The target is the ParE toxin of an archaeal type II toxin-antitoxin system, parDE.

Target sequence: MTSIIPDYMPYGVEITETAKKELKRFNSEILQHFSKKVEKIRSNPKVFGKPLRSEYFGIWEYYFEKRFRILFKIDESRNIIVIVGIKHKDWF

Starting antibody Fv, numbered sequentially along each chain: VH: EVQLQQSGPELVKPGASVKMSCKASGYDITRYIMHWNKQSHGKSLEWIGYIITRLELDGYNHKFKGKATLTVDKSSSTAYMDVRTLTSEDSAVYYCGRSDDSYLEYWGQGTTLTVSS VL: DVLMTQTPLSLPVSLGDQASISCRSSQTLLSSNGHYLLEWYLQKPGQSPKLLIYKASNRASGVPDRFSGSGSGTDFTLKISRVEAEDLGVYYCFQNNYFPPTFGGGTKLEIK

Co-folded model of the target and the binder:
């Protein structure tokens, strides 16, 4: 029964304290949109995410509410994504 | 079928705490946000807060910060609300609700809390 | 916090009448994606609230077409074209555009 379980078990999710604080500025509708984006990212993070370059190497982004990005890392050893920030596009 | 089954009525003394439950069935609780609302007798609803169950990330109406605590047990598909330092002003019916596409489409039946000296 | 003001507080009707309920917000409910984040709920006696209208004008699943929502900005209206006995109860408007989300004070629809 090798390899079948990973196809049915999307990545786990963790979130940093920094990212939690950044989320608290949003209203409840936007938080629901965030929850749906997290479900999409965890299902196939390398397909949906875009890898960042240079000083952000190892961090991935996914768009959020037009002007924001969800920043995350992929930890293959634990089969999780780690949400590390929600940043305005101008932060880059 | 989506259902939210809340725990039974509570009669408690001032100063105590109470923990009420909301058991979800018919869906994966970790894929949605759970909300809690308060309705004092003969009054309107007040939104208490949310929990993003996948992340166990809770957030509160400033009016309930320090009063209510929201948690979830993913293995039992049950959300909880703990209300502390009870006074007669906490007597109310409390509802859990699941948002779908940002709307509270599914509501529990309510838990009546009576705080009596 | 966004104040939601409903009028009237009580609306006595005869069955078959048209009913109109007003909800006014202290700030515009226009979201960044161009929708008005205003909902209407009905709470029948002894029951939990049920969603009737979302995004100001969209009927929720299973809601009869005699219910209609309208409005923009800060002024919103729920209309019931022909009141039936199962429509009696308390109607609440609800804004979800600003944190925290807030309810109106309610409008009781009751028989004359």
């Amino acid at each position: 029964m090798t390899s079948i379980i990973p196809d049915y078990m999307p990545y786990g999710v963790e979130i940093t304290e920094t990212a939690k604080k950044e989320l608290k500025r949003f209203n409840s509708e936007i938080l629901q949109h965030f929850s749906k984006k997290v479900e999409k990212i965890r299902s196939n993070p390398k397909v949906f995410g875009k890898p960042l370059r240079s000083e952000y190497f190892g961090i991935w982004e996914y768009y959020f509410e037009k002007r924001f990005r969800i920043l995350f890392k992929i930890d293959e050893s634990r089969n999780i994504i780690v949400i590390v920030g929600i940043k305005h596009k101008d932060w880059f | 079928e989506v259902q939210l089954q809340q725990s039974g009525p509570e009669l408690v003394k001032p100063g105590a705490s109470v923990k009420m439950s909301c058991k979800a069935s018919g869906y994966d609780i970790t894929r949605y946000i759970m909300h809690w609302n308060k309705q004092s007798h003969g009054k309107s609803l007040e939104w208490i807060g949310y929990i993003i169950t996948r992340l166990e990330l809770d957030g509160y109406n400033h009016k309930f910060k320090g009063k209510a605590t929201l948690t979830v047990d993913k293995s039992s598909s049950t959300a909880y609300m703990d209300v502390r330092t009870l006074t007669s002003e906490d007597s109310a019916v409390y509802y859990c609700g699941r948002s779908d596409d940002s709307y509270l489409e599914y509501w529990g039946q309510g838990t009546t809390l009576t705080v009596s000296s | 916090d966004v104040l939601m003001t409903q009028t009237p507080l009580s609306l006595p009707v005869s069955l078959g009448d048209q009913a109109s309920i007003s909800c006014r917000s202290s700030q515009t409910l226009l979201s960044s994606n161009g929708h008005y984040l205003l909902e209407w709920y009905l709470q029948k006696p002894g029951q939990s609230p049920k969603l009737l209208i979302y995004k100001a004008s969209n009927r929720a699943s299973g809601v009869p077409d005699r219910f209609s929502g309208s409005g923009s900005g800060t002024d919103f209206t729920l209309k019931i074209s022909r009141v039936e006995a199962e429509d009696l109860g308390v109607y609440y408007c609800f804004q979800n555009n600003y944190f925290p989300p807030t309810f109106g004070g309610g409008t009781k629809l009751e028989i004359k």

All structures are computed, and each outcome comes from comparing predicted interfaces rather than from measurement.

In trial 1, once VH I33->D + VL P101->R is made, the binder is predicted to grip the target far more loosely than the starting design, which remains the baseline. VH I33 in CDR-H1 rests against L31, Q32 and S35 of a target helix, while VL P101 in CDR-L3 only grazes target S28. The variant cannot be placed reliably, so its contacts are unknown. A charge beside target L31 may be costly to bury, but the arginine could also be responsible.

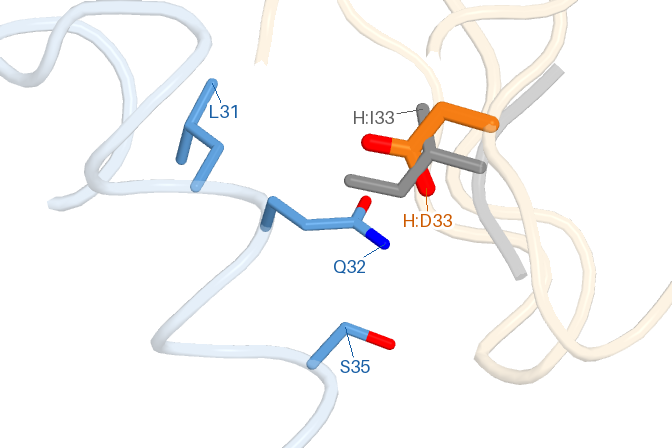
VH I33->D beside target L31, Q32 and S35, with the old side chain gray, the new one orange and target residues blue. Each close-up shows one of several predicted models, with close polar atoms joined by dashes; some don't hold up in repeat predictions, and the text doesn't count them.

In trial 2, once the VH D100->S + VH D101->W variant is modelled, the binder is expected to bind much more loosely. In the baseline CDR-H3, D101 forms a salt bridge with target K36, and D100 lies at the edge of contact with it. No dependable binding mode emerges for the variant. Removing both acids near a lysine and adding a bulky indole are each plausible causes.

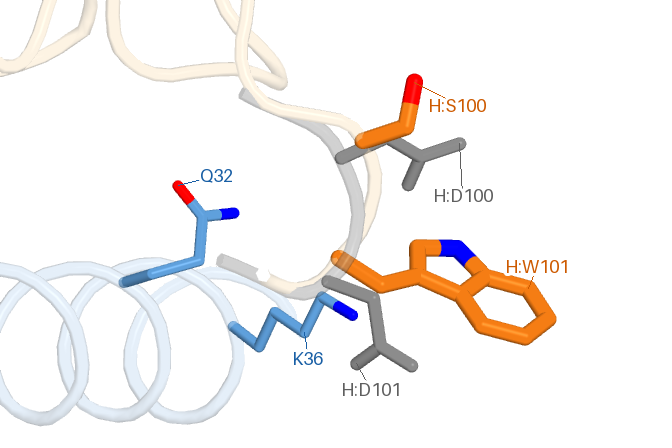
VH D100->S + VH D101->W, laid onto the earlier design's pose, with target Q32 and K36.

Versus the baseline, VH I33->M + VL P101->L in trial 3 is predicted to bind better. VH M33 keeps the packing against target L31, reaches S28 and makes a backbone hydrogen bond to Q32. VL L101 has no lasting contact with the target. Nearby, VH R31 gains contacts with target S35 and E39, while VH S99 loses its hydrogen bond to Q32. A flexible nonpolar side chain may suit this helix face, although neither substitution is tested alone. Both enter the baseline.

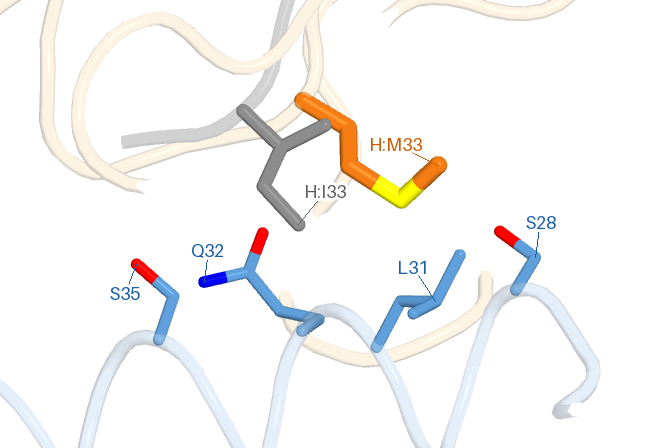
VH I33->M with target S28, L31, Q32 and S35.

In trial 4, the computed outcome of VH D101->E + VL N33->L for target engagement is an improvement. The longer VH E101 retains the salt bridge to target K36 and adds a hydrogen bond to H33. In CDR-L1, VL L33 trades the asparagine's hydrogen bond to target E65 for packing against E29, I30 and E65. VL S31 and H35 also gain hydrogen bonds to target E29, so the benefit may come from either chain. The pair is carried forward.

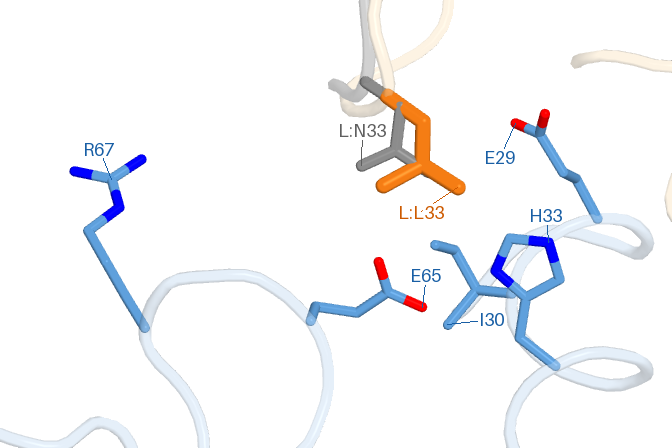
VL N33->L with target E29, I30, H33, E65 and R67.

Once VH E56->T + VH E101->N + VL N96->Q is made in trial 5, the modelled grip is about as tight as the baseline's. VH T56 and N101 replace salt bridges to target K20 and K36, respectively, with hydrogen bonds, and VL Q96 preserves the hydrogen bond to target S28. Neutral polar partners thus appear adequate for these lysines in this combination. The baseline is unchanged.

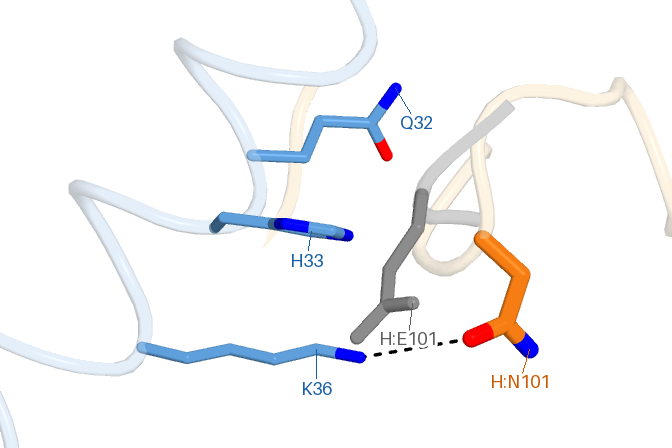
VH E101->N with target Q32, H33 and K36.

With the VH R31->K + VH R54->K + VH E101->S variant of trial 6, the binder is predicted to bind far more loosely. VH R31 has a salt bridge to target E39 and backbone hydrogen bonds to Q32 and S35, whereas K31 merely brushes Q32. VH K54 keeps its own bridge to target E39 but lacks the arginine's packing against V13, V38 and R42. VH S101 gives up the bonds to target H33 and K36. Contacts thin at all three sites, even where charge is conserved, and the variant is dropped.

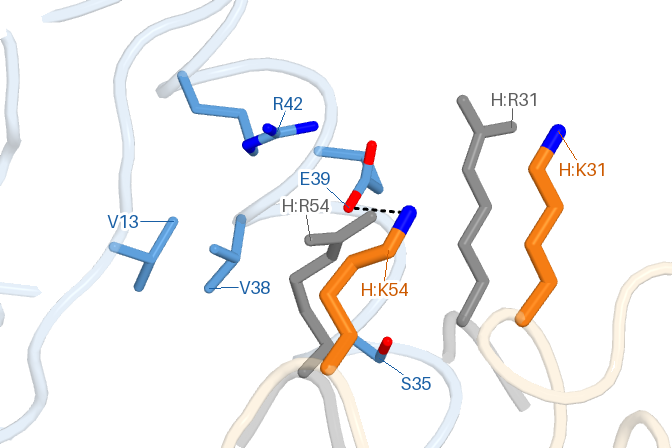
VH R31->K + VH R54->K with target V13, S35, V38, E39 and R42.

Compared with the baseline, VH R31->L + VH I52->F in trial 7 is expected to bind better. In CDR-H2, I52 scarcely reaches the target helix, but F52 lies against its L31, Q32 and S35. VH L55 and L57 also close onto target L31, while VH Y50 loses that contact. VH L31 forgoes the salt bridge to target E39 yet still packs there. Fuller burial of the target leucine may outweigh the lost charge pair. Both substitutions join the baseline.

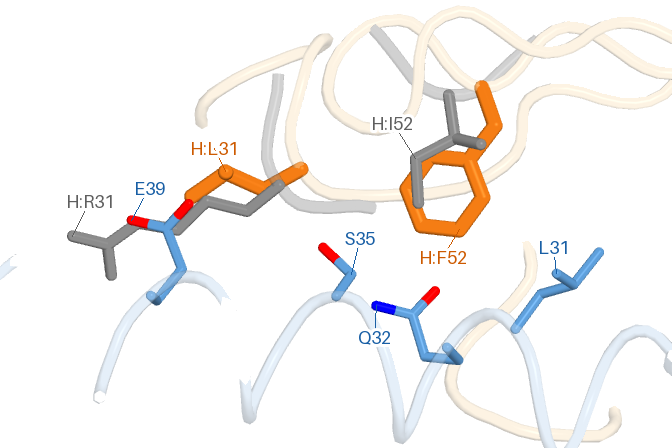
VH R31->L + VH I52->F with target L31, Q32, S35 and E39.

In trial 8, the predicted result of VH L31->F + VH F52->T + VH D58->N is a large loss of binding. VH F31 makes the same contacts as the leucine. The small VH T52, however, surrenders the ring's packing and only skims target S35, and VH N58 loses the backbone hydrogen bond to target K24. Uncovering the helix around target L31 is a likely contributor, though it is not isolated here. The baseline stands.

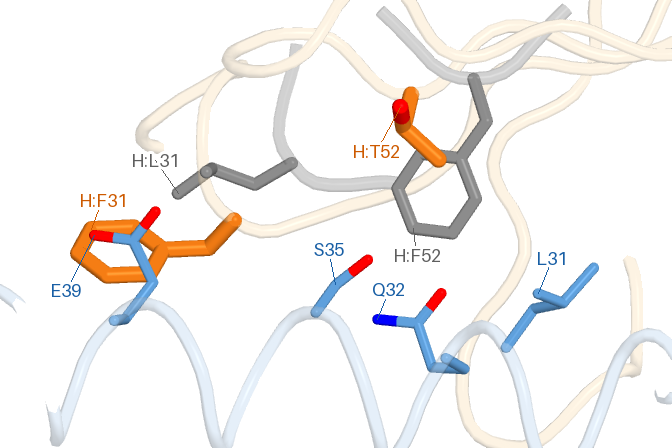
VH L31->F + VH F52->T with target L31, Q32, S35 and E39.

Once VH F52->M + VH R54->Y is made in trial 9, the binder is expected to hold the target far more loosely than the baseline does. VH M52 retains packing only against target S35. VH Y54 exchanges the salt bridge to target E39 for hydrogen bonds to E39 and R42, and packs against V13, V38 and R42. These additions apparently cannot offset the loss of the phenyl ring, the charge pair or both. As in trial 8, VH L55 also loses contact with target L31. Neither substitution is kept.

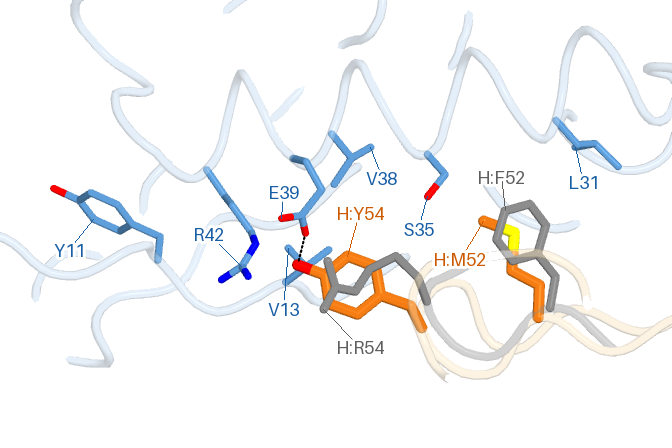
VH F52->M + VH R54->Y with target Y11, V13, L31, S35, V38, E39 and R42.

Once the VH M33->N + VH L57->Q variant is built in trial 10, computed binding is much looser. VH N33 loses the methionine's packing against target S28. VH L57 spans target K20, L23, K24 and L31, whereas Q57 packs only against L23 and hydrogen-bonds to the K20 backbone. Polar amides probably cover these surfaces less well than the nonpolar side chains, which stay in the baseline.

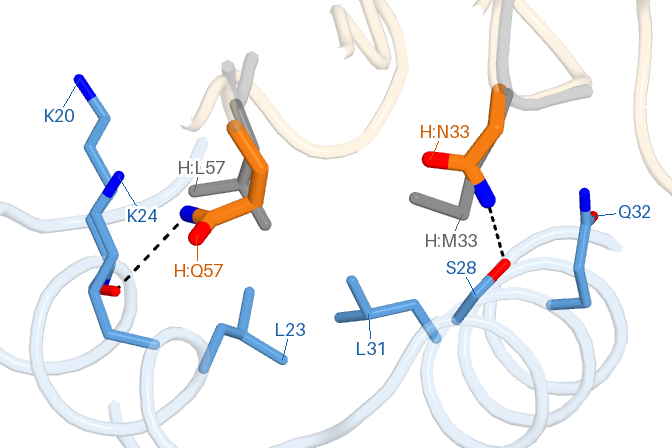
VH M33->N + VH L57->Q with target K20, L23, K24, S28, L31 and Q32.

Versus the baseline, VH L55->M + VH E101->T in trial 11 is predicted to bind worse. VH M55 still meets target I15, F34 and S35, but both it and VH L57 lose touch with target L31. VH T101 cannot form the salt bridge to target K36. Branched leucine may fit the hydrophobic patch better, although the two effects cannot be separated. The variant is set aside.

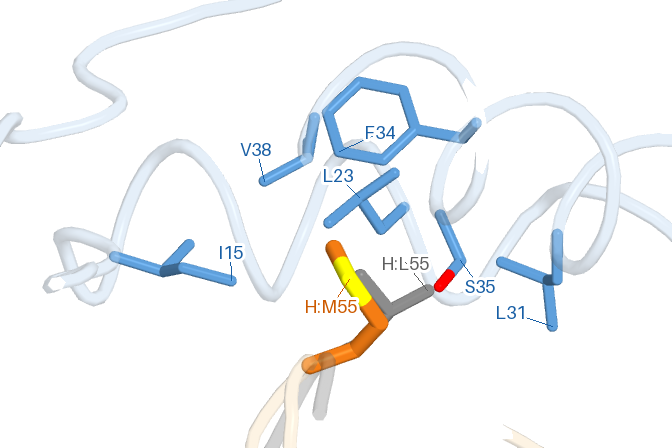
VH L55->M with target I15, L23, L31, F34, S35 and V38.

In trial 12, the modelled outcome of VH E101->K + VL K55->R for target engagement is essentially no change. VH K101 loses the salt bridge to target K36 and finds no stable partner. In CDR-L2, VL R55 turns a marginal contact with target E29 into a salt bridge. One bridge may compensate for the other, or the K36 pair may contribute little. The baseline is retained.

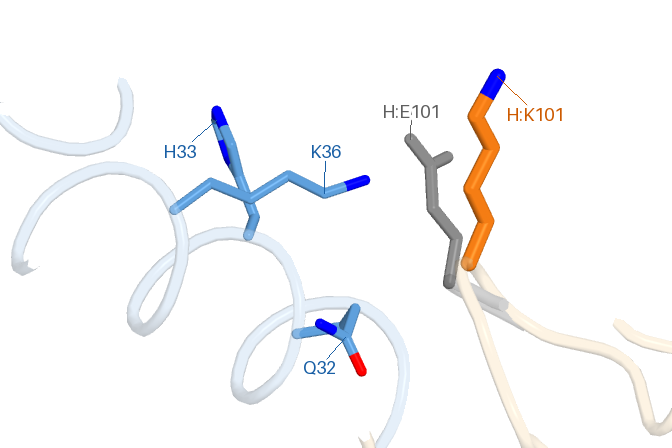
VH E101->K with target Q32, H33 and K36.

Once VH L57->Y + VL S32->D is made in trial 13, the predicted grip is far looser than the baseline's. VH Y57 keeps the leucine's partners and adds a hydrogen bond to the target K24 backbone, while VL D32 gains a backbone hydrogen bond to target R67. These contacts do not explain the loss. However, VH L55 loses its packing against target L31 and S35, and VH E56 its packing against K20, suggesting that the larger ring displaces its neighbours. The pair is discarded.

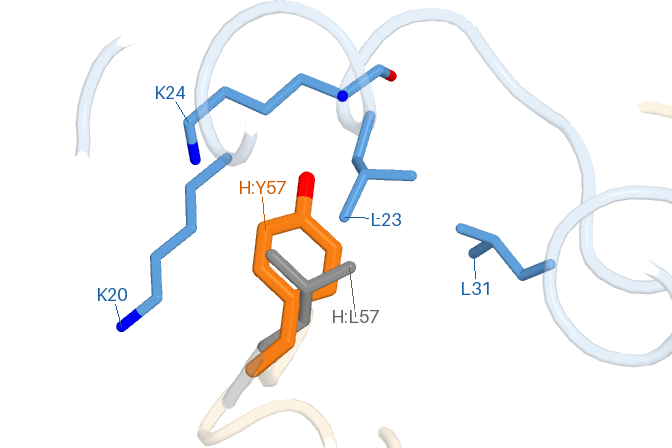
VH L57->Y with target K20, L23, K24 and L31.

With the VH S102->N + VL N97->F variant of trial 14, the binder is expected to bind about as before. VL F97 lies against target N27 where the asparagine forms a hydrogen bond, and VH N102 has less contact with target E29 than the serine does. Target N27, in a loop, seems to accept either a polar or an aromatic partner. Neither substitution is carried forward.

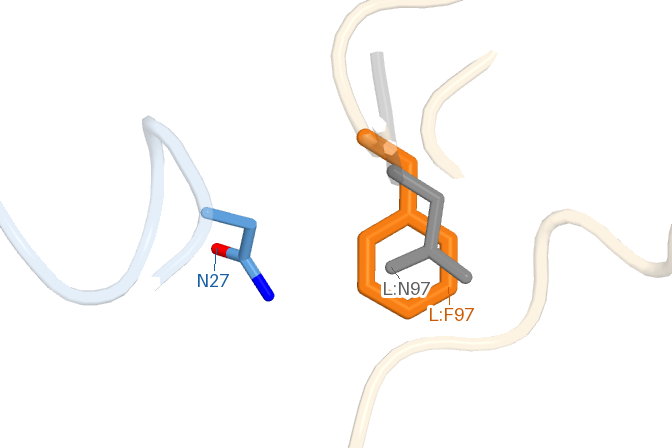
VL N97->F with target N27.

Relative to the baseline, VH D100->V + VH L104->I + VL H35->N in trial 15 is predicted to bind better. Neither new VH residue contacts the target consistently, and VL N35 hydrogen-bonds to target E29 just as the histidine does, so direct contacts leave the gain unexplained. VH R54 and E56 gain packing against target E39 and I15, respectively, perhaps through a small shift in how the loops sit. All three substitutions enter the baseline.

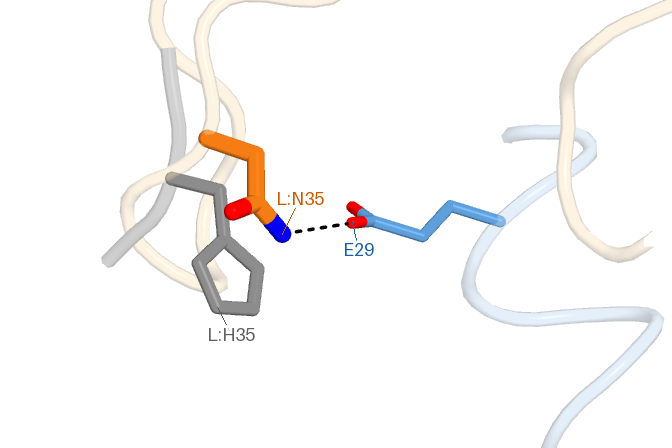
VL H35->N with target E29.

In trial 16, the computed effect of VH L55->Q + VH S99->E on binding is a large loss. VH Q55 stays against target F34 and S35 and hydrogen-bonds to S35, but no longer covers I15 or L31. VH E99 hydrogen-bonds to target S28 and Q32, where the serine makes almost no contact. Burying polar groups here may cost more than the new bonds return. The variant is not kept.

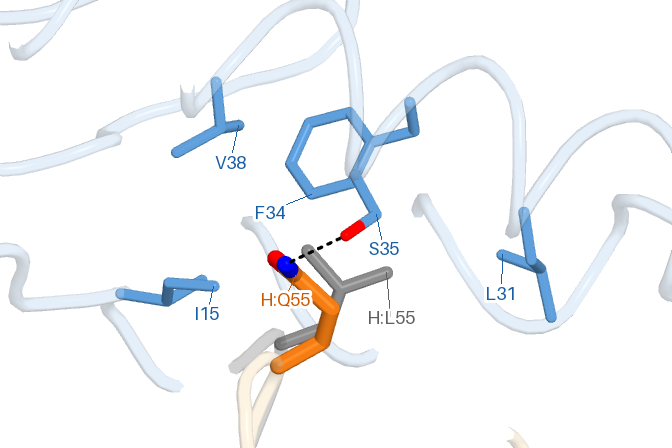
VH L55->Q with target I15, L31, F34, S35 and V38.

The best design overall is that of trial 15, which is predicted to bind far better than the start. It carries VH R31->L + I33->M + I52->F + D100->V + D101->E + L104->I and VL N33->L + H35->N + P101->L.

Final design: VH: EVQLQQSGPELVKPGASVKMSCKASGYDITLYMMHWNKQSHGKSLEWIGYIFTRLELDGYNHKFKGKATLTVDKSSSTAYMDVRTLTSEDSAVYYCGRSVESYIEYWGQGTTLTVSS VL: DVLMTQTPLSLPVSLGDQASISCRSSQTLLSSLGNYLLEWYLQKPGQSPKLLIYKASNRASGVPDRFSGSGSGTDFTLKISRVEAEDLGVYYCFQNNYFPLTFGGGTKLEIK

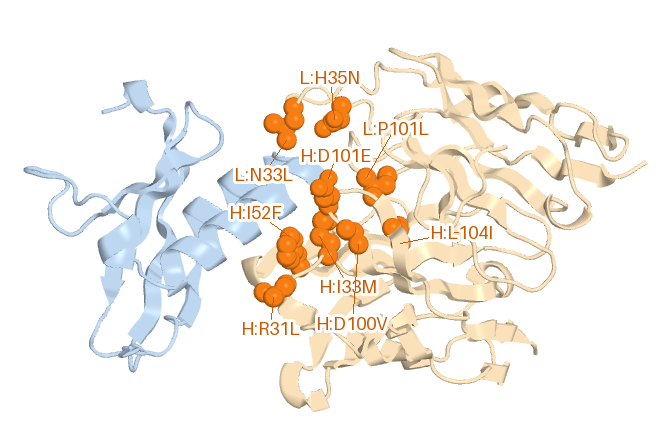
The final complex, with the target pale blue, the binder pale orange and side chains that differ from the start as orange spheres.

The predictions favor a binder whose CDR-H2 covers target L31 and its surroundings with closely fitting nonpolar side chains: phenylalanine at VH 52, leucine at VH 55 reaching target I15 and F34, and leucine at VH 57 against target K20, L23 and K24. VH L31 and M33 extend the packing along the helix. Around this core, the favored design pairs VH R54 with target E39 and VH E56 with target K20. It surrounds target E29 with hydrogen bonds from VL S31 and N35 and packing from VL L33 and L37. There appears to be more latitude at VH 56 and 101 and at VL 96 and 97, depending on the accompanying changes.

Because every trial combines substitutions, these preferences are inferred. The predictions argue against acidic or amide side chains at VH 33, threonine or methionine in place of the ring at VH 52, lysine or tyrosine at VH 54, and polar, unbranched or bulkier replacements for the CDR-H2 leucines. Above all, they favor keeping the packing around target L31 over adding hydrogen bonds at its expense.